The target is the bacterial cation transport regulator ChaB: MPYNSLKELPDGVKDNLPHHAQEIYKEAFNSASDEYKEEATAHKVAWNAVKTKYKKDSNDHWVKK

The starting binder is a nanobody (VHH): EVQLVESGGGVVQPGGSLRLSCAASGFTISTFVLYWYRQAAGIERELIASITSSDGIRYVDSVKGRFTISRDNSENTMYLQMNSLRAEDTGLYYCAALDYLAFASGSPGNYLYWGQGTLVTVSS

Here is the predicted structure of the unmutated complex.
């Protein structure tokens, strides 16, 4: 089931990721949700997509690699 | 111990309304992603509604405008208000809860919890 806006994303995403990373998350989730039909799998794919571009720094903030 | 207990199912005529409850114990729902699923006989279980901890709400098209998902963190309970019920809404309704913070940590495990279901029958 797709997310239509960033506001619909889980708090773990909205509270921790910068706006561009949230867009990556949403687009990857929607693509995976269409293919896999499992919410948990789609969330895992979306997190992996974010991790290709972003990393946690020593202050627990997500920053571009 | 984590439990989800659905209630409020019953027999109702087409056009009628029911309010389902999903009471959680052993955890607080405030940080979880919560779901309603339904399963009719001979059909796969269908996700019909979800709500995030910040009230991000999604519905499948077949229930939009008729069903309303909500939650009350003070009662540790999620609800599904079902209006304008149809024969095709007949089925076993399950709540589910995903511990999203634990899930997002990447640790192995099962972070999705299920209730036992409550039966909704829509018949004339």

The site on ChaB is mostly helical. It takes in the N-terminal residues M1 to Y3, the stretch from E8 to V13, and a helix face running from E39 to K51, with W62 on a strand nearby. The starting nanobody has no reliable pose on this target.

A structure prediction model produced all the structures and binding outcomes here, and none is a measurement. Numbering is sequential along each chain and follows no antibody scheme. Each candidate makes substitutions in the incumbent, the best nanobody so far.

## Candidate 1: R58N/L101Y

Q: R58N removes a charge from CDR2, and L101Y adds an aromatic ring to CDR3. Neither original residue has dependable contacts. How does the pair fare?

A: It is a predicted loss. The nanobody's placement remains uncertain, so contacts cannot explain why.

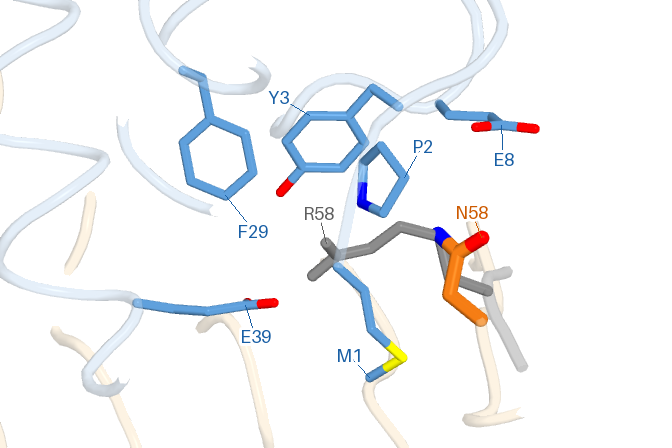
R58N is shown with the old side chain in gray, the new one in orange, and target residues including M1, Y3 and E39 in blue. Only one of the repeated predictions is pictured each time, with dashes for its possible hydrogen bonds; the discussion ignores those that don't recur across predictions.

## Candidate 2: S53H/G56R

Q: What happens when S53H/G56R enlarges two small CDR2 residues that have no established partners?

A: The candidate is predicted to bind more weakly. No trustworthy pose emerges, and the starting design stays.

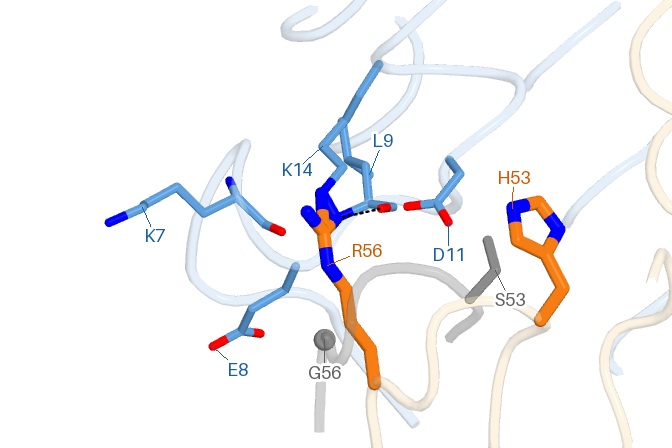
G56R and S53H appear with target residues including E8, D11 and K14.

## Candidate 3: S50M/R58F

Q: S50M/R58F trades two polar CDR2 side chains for hydrophobic ones. What does a greasier loop do?

A: It is predicted to destabilize the complex. With the pose still unsettled, the cause is unclear.

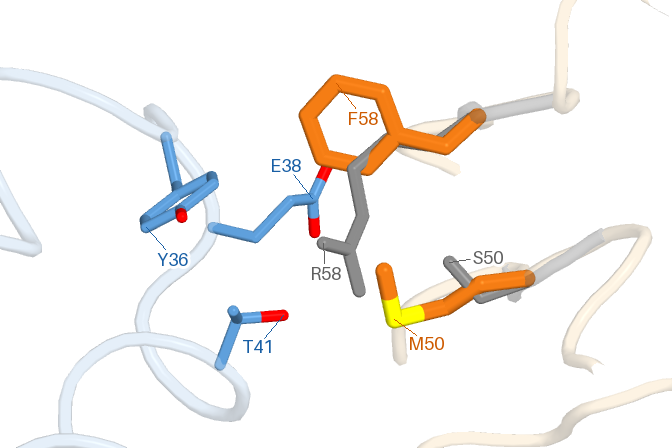
R58F and S50M are shown with target Y36, E38 and T41, with the old binder laid onto the new pose.

## Candidate 4: S53K/A104W

Q: S53K puts a positive charge in CDR2, while A104W swaps a methyl group in CDR3 for a bulky indole. What follows?

A: A predicted loss follows, with no reliable structure to show which substitution is responsible.

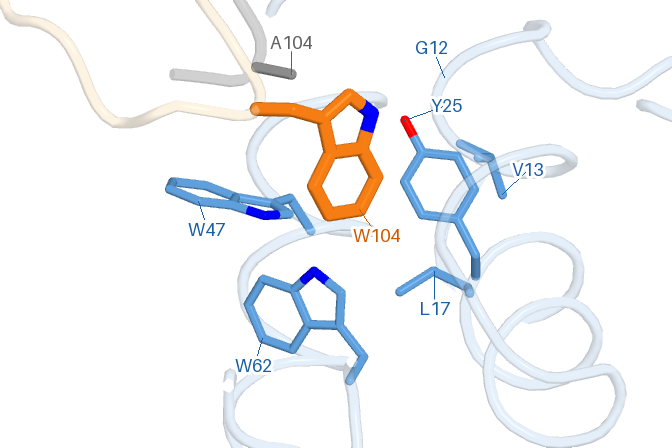
A104W is drawn with target residues including V13, W47 and W62.

## Candidate 5: R58N/Y100I

Q: How does the nanobody respond to R58N/Y100I, which shortens the CDR2 arginine and replaces a CDR3 ring with a branched side chain?

A: It is predicted to bind more weakly, and its position on ChaB stays unresolved.

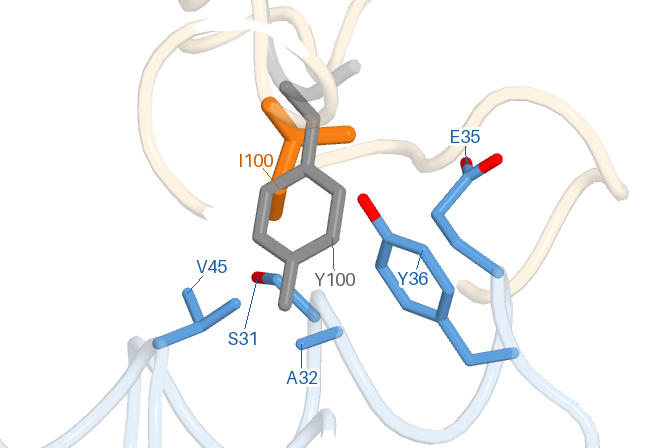
Y100I appears with target residues including E35, Y36 and V45, with the old binder superimposed on the new pose.

## Candidate 6: S54K/F103Y

Q: S54K adds a lysine to CDR2, and F103Y adds a hydroxyl to a CDR3 ring. What is their joint effect?

A: The modelled interface deteriorates, though its geometry is too uncertain to suggest a reason.

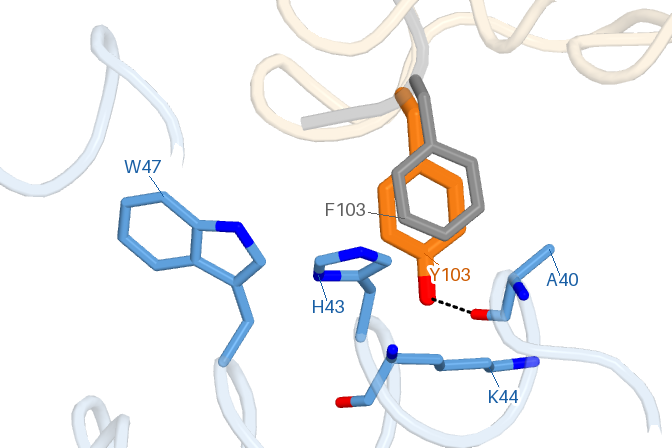
F103Y is shown with target A40, H43, K44 and W47.

## Candidate 7: R58N/Y59F

Q: R58N/Y59F takes a charge and a hydroxyl from neighbouring CDR2 residues. Which way does the prediction move?

A: It moves toward weaker binding. There is no dependable pose to interpret, and both substitutions are dropped.

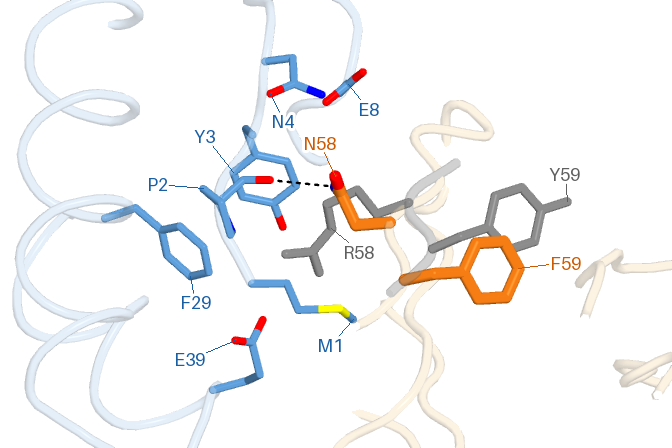
R58N and Y59F appear with target residues including M1, Y3, N4 and E39.

## Candidate 8: S53M/Y100F

Q: S53M lengthens a CDR2 side chain, and Y100F removes a CDR3 hydroxyl while keeping its ring. What is the result?

A: Predicted binding is about the same, and the incumbent stays. Set beside Y100I, this may point to a preference for a ring at binder position 100, but the accompanying substitutions differ and neither pose is reliable.

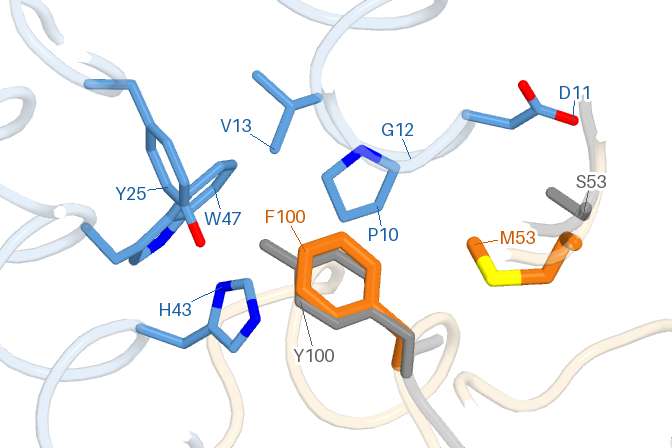
Y100F and S53M are drawn with target residues including P10, D11, H43 and W47.

## Candidate 9: S53H/R58M

Q: What comes of S53H/R58M, which gives CDR2 an imidazole and replaces its arginine with a long, uncharged side chain?

A: The pair is predicted to destabilize the complex, and the placement remains doubtful. Every candidate lacking binder R58 has lost so far, though each carries a second substitution.

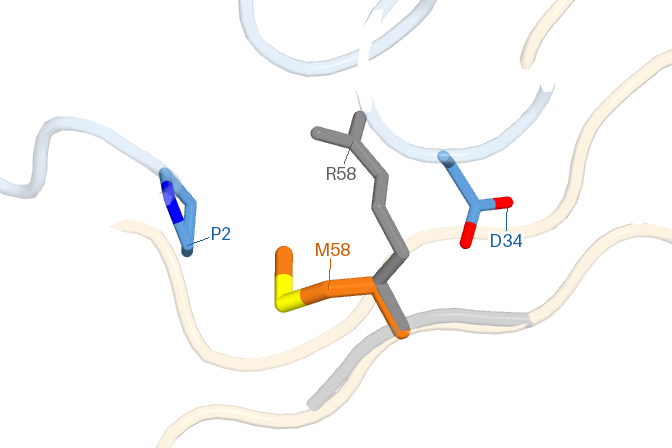
R58M is shown with target P2 and D34, with the old binder laid onto the new pose.

## Candidate 10: V33L/Y35L

Q: V33L/Y35L puts leucine at two CDR1 positions, enlarging one and shrinking the other. How does that turn out?

A: It brings a predicted loss, without a credible set of contacts to account for it.

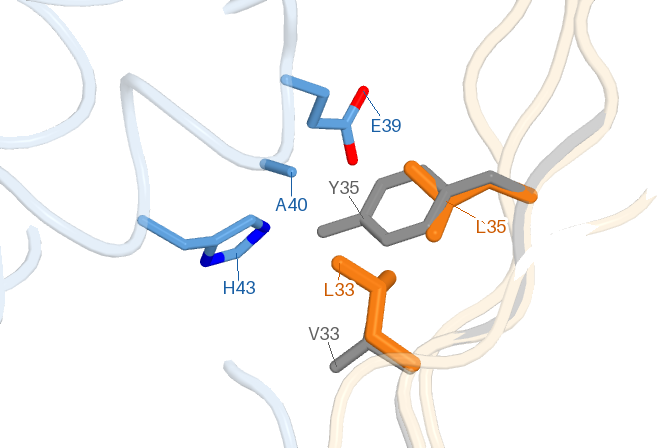
Y35L and V33L appear with target E39, A40 and H43, with the old binder superimposed on the new pose.

## Candidate 11: V33I/L112Q

Q: V33I adds one carbon in CDR1, and L112Q makes a CDR3 residue polar. Neither original has established contacts. What do they change?

A: The modelled interface improves, and this candidate becomes the incumbent. The nanobody now has a well-defined pose, with its I33 resting against target P10 and its Q112 grazing target A40. Isoleucine plausibly suits the nonpolar proline ring, but either substitution could be behind the gain.

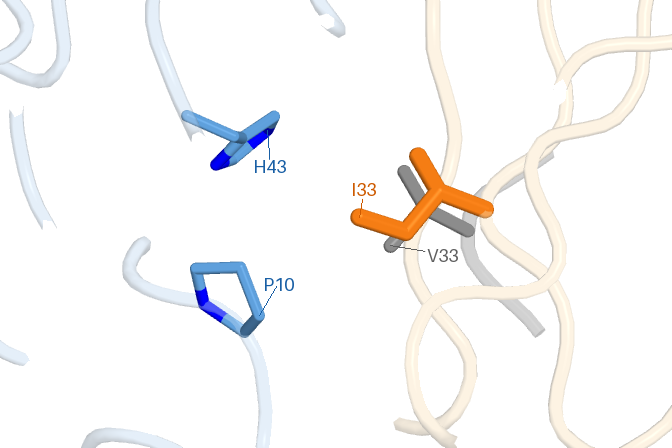
V33I is shown with target P10 and H43.

## Candidate 12: G56N/L98V

Q: In the incumbent, G56 of CDR2 has no steady partner, and L98 of CDR3 only brushes target A40 and H43. What does G56N/L98V do?

A: It produces a large predicted gain, and both substitutions carry forward. Binder N56 lies against target E8 and hydrogen-bonds to its backbone, while binder V98 settles onto target A40.

Other contacts shift too. Binder I33 now touches target H43, binder Y35 hydrogen-bonds to that histidine, and binder R58 bonds to the backbone of target P2. Hydrogen bonds from binder S53, S54 and Y100 to target D11, K14 and Y25, respectively, disappear. The new amide may anchor CDR2, and the shorter valine may let the helix sit closer, but their contributions cannot be separated.

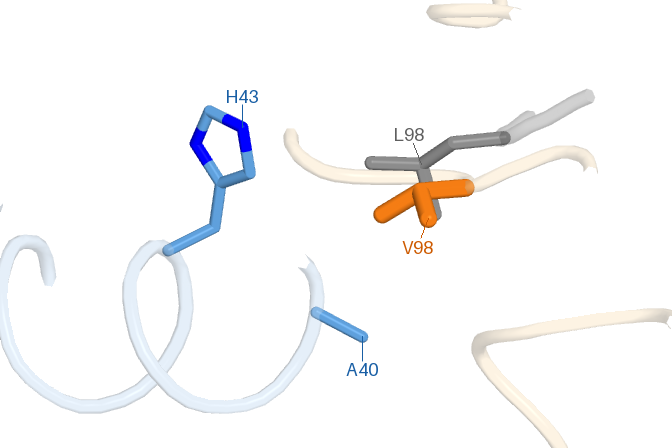
L98V is drawn with target A40 and H43.

## Candidate 13: Y35I/R58F

Q: Binder Y35 leans on target E39 and hydrogen-bonds to target H43. Binder R58 lies along target M1 and Y3, hydrogen-bonding to that tyrosine and to the backbone of target M1 and P2. How does Y35I/R58F compare?

A: It is predicted to bind far more weakly, and the defined pose is lost. Neither new side chain can make those hydrogen bonds, which probably loosens the hold on the target's N-terminus and helix.

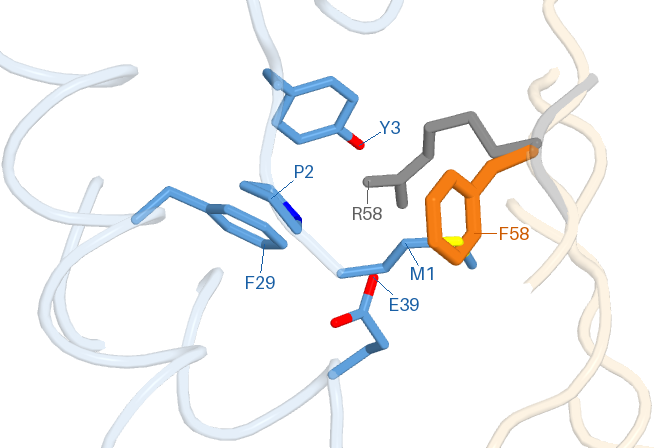
R58F appears with target residues including M1, P2 and Y3, with the variant laid onto the earlier design's pose.

## Candidate 14: Y35N/F103Y

Q: Binder Y35 contacts target E39 and H43. In CDR3, F103 nestles among target A40, H43, K44 and W47, with its backbone hydrogen-bonded to target K51. What happens with Y35N/F103Y?

A: Predicted binding is essentially unchanged, so the incumbent stays. Binder Y103 keeps the contacts of the phenylalanine, as its similar ring would suggest. Binder N35 only skims target E39, and binder R58 loses its bond to target P2.

The hydrogen bond from binder Y35 therefore seems dispensable here. That casts suspicion on R58F in the previous candidate, although isoleucine at position 35 could carry its own cost.

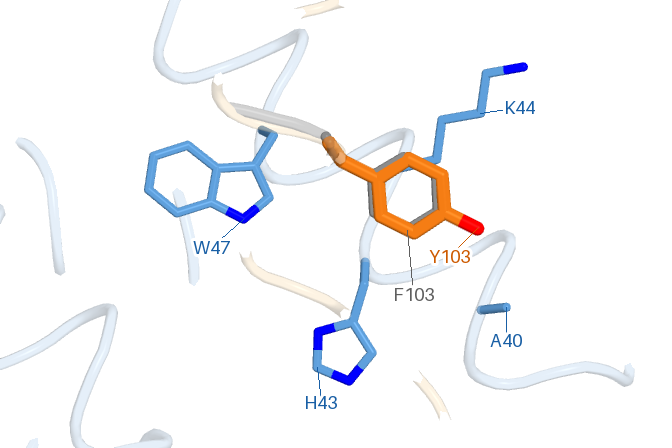
F103Y is shown alongside target A40, H43, K44 and W47.

## Candidate 15: F103E/A104K

Q: Binder F103 covers the target helix from A40 to W47, and binder A104 touches target W47 and W62. Both backbones hydrogen-bond to target K51. What does the charged pair F103E/A104K do?

A: The modelled interface deteriorates sharply. Binder E103 makes only glancing contact with target W47, binder K104 has no steady partner, and the bonds to target K51 are gone. This patch probably needs nonpolar cover, since charged groups are costly to pull out of water.

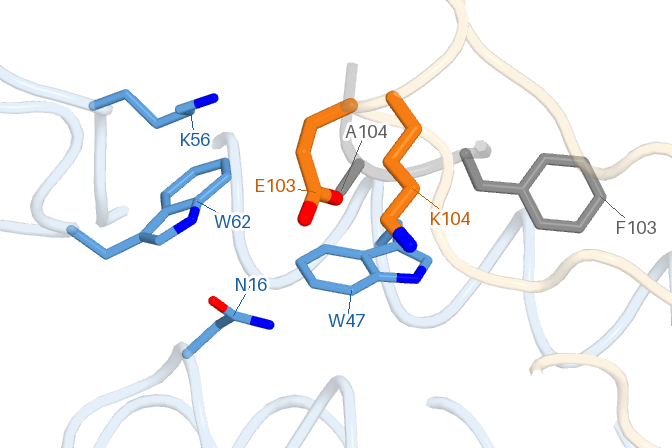
F103E and A104K appear with target N16, W47, K56 and W62, with the old binder laid onto the new pose.

## Candidate 16: T52R/N110D

Q: T52 in CDR2 sits against target P10, while N110 in CDR3 makes no lasting contact with ChaB. What does the charged pair T52R/N110D do?

A: It is predicted to stabilize the complex, and the candidate becomes the incumbent. Binder R52 forms a salt bridge with target D11. Binder N56 gains a hydrogen bond to the backbone of target L9, and binder Y100 gains one to target D11. In exchange, binder I33 leaves target H43, and binder S54 loses a hydrogen bond to target D11.

Pairing arginine with the target's aspartate is the likeliest explanation. Binder D110 has no steady target contact, though an indirect contribution remains possible.

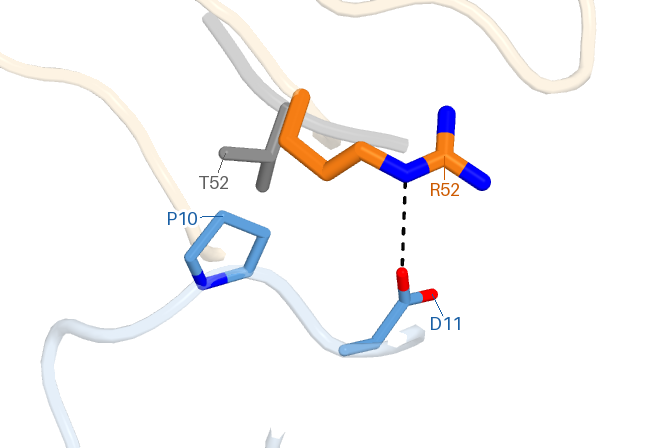
T52R is drawn with target P10 and D11.

## Candidate 17: I33L/F103L

Q: Binder I33 rests on target P10, and binder F103 spans target A40, H43, K44 and W47. I33L/F103L keeps both hydrophobic but changes their shapes. How does it fare?

A: It is a large predicted loss. Binder L33 keeps target P10 and adds H43, but binder L103 retains only target H43 and K44 and loses the backbone bond to target K51. Binder R52 abandons its salt bridge for target M1 and P2, and binder N56 loses its bonds to the target backbone.

Leucine probably cannot cover the helix as a flat ring does, although I33L may share responsibility for the rearrangement.

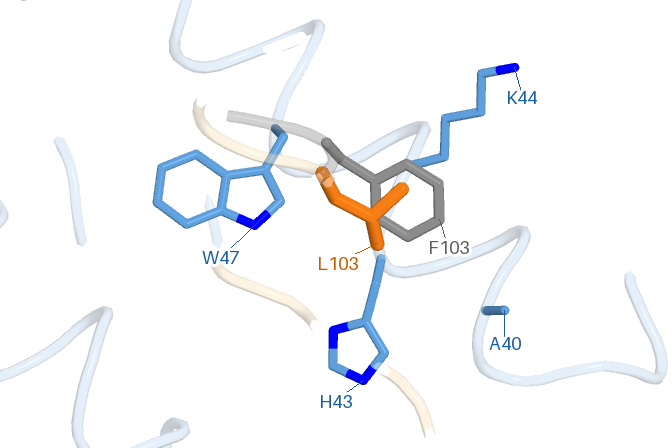
F103L is shown with target A40, H43, K44 and W47.

## Candidate 18: Y35K/L101G

Q: Binder Y35 meets target E39 and H43, and L101 in CDR3 lies over target G12. What is the effect of Y35K/L101G?

A: The candidate is predicted to bind far more weakly and can no longer be placed reliably. Any attraction between the lysine and target E39 appears insufficient. Glycine removes the side chain covering target G12 and may make CDR3 floppier, but neither substitution is tested alone.

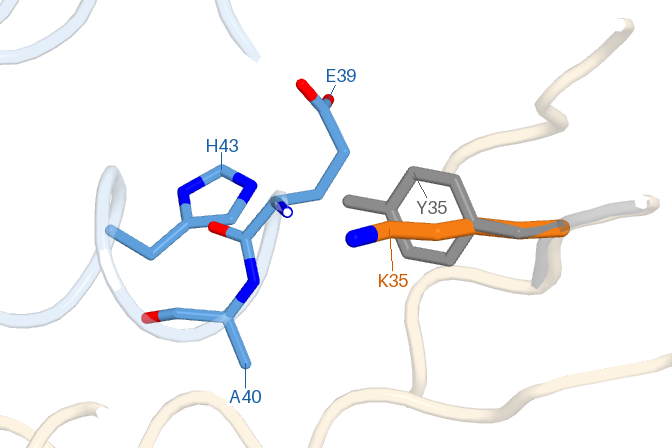
Y35K appears with target E39, A40 and H43, with the variant laid onto the earlier design's pose.

## The resulting nanobody

Candidate 16 is the best design overall. It carries V33I/T52R/G56N/L98V/N110D/L112Q, has a confidently modelled interface, and is predicted to bind far more tightly than the start.

Its sequence is: EVQLVESGGGVVQPGGSLRLSCAASGFTISTFILYWYRQAAGIERELIASIRSSDNIRYVDSVKGRFTISRDNSENTMYLQMNSLRAEDTGLYYCAAVDYLAFASGSPGDYQYWGQGTLVTVSS

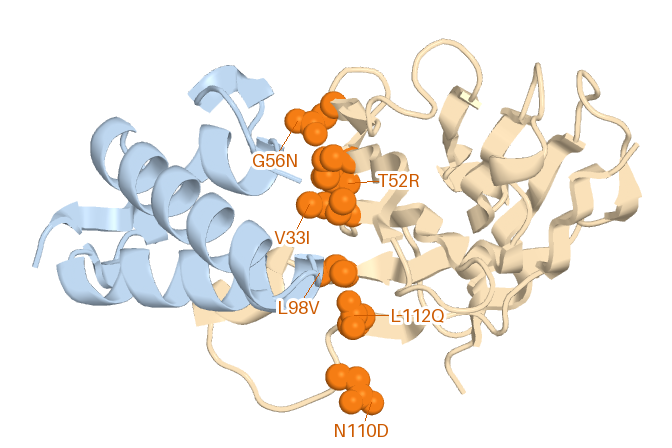
The whole final complex shows ChaB in pale blue and the nanobody in pale orange, with side chains that differ from the start as orange spheres.

## What ChaB wants from a binder

The predictions favor a largely nonpolar CDR3 against the target's helices. Binder position 103 does best with an aromatic ring, phenylalanine or apparently tyrosine, across target A40, H43, K44 and W47. A small alanine at binder position 104 meets target W47, and the backbones of both positions bond to target K51. Binder Y100 bridges the target's P10 to V13 stretch and H43, while binder L101 covers target G12. Compact branched side chains, binder I33 and V98, fit target P10 and A40 respectively, with binder Q112 also against that alanine.

In CDR2, the predictions favor polar side chains with specific partners: R52 for target D11, N56 for the backbone of target E8 and L9, and R58 for target M1 and Y3 plus a salt bridge to target E39. In CDR1, Y35 contacts target E39 and H43, though asparagine is tolerated there alongside F103Y.

The predictions disfavor replacing binder R58, putting charges at 103 and 104, shrinking the ring at 103 to leucine, and combining lysine at 35 with glycine at 101. Because every candidate changes two residues, each preference at a single position remains an inference.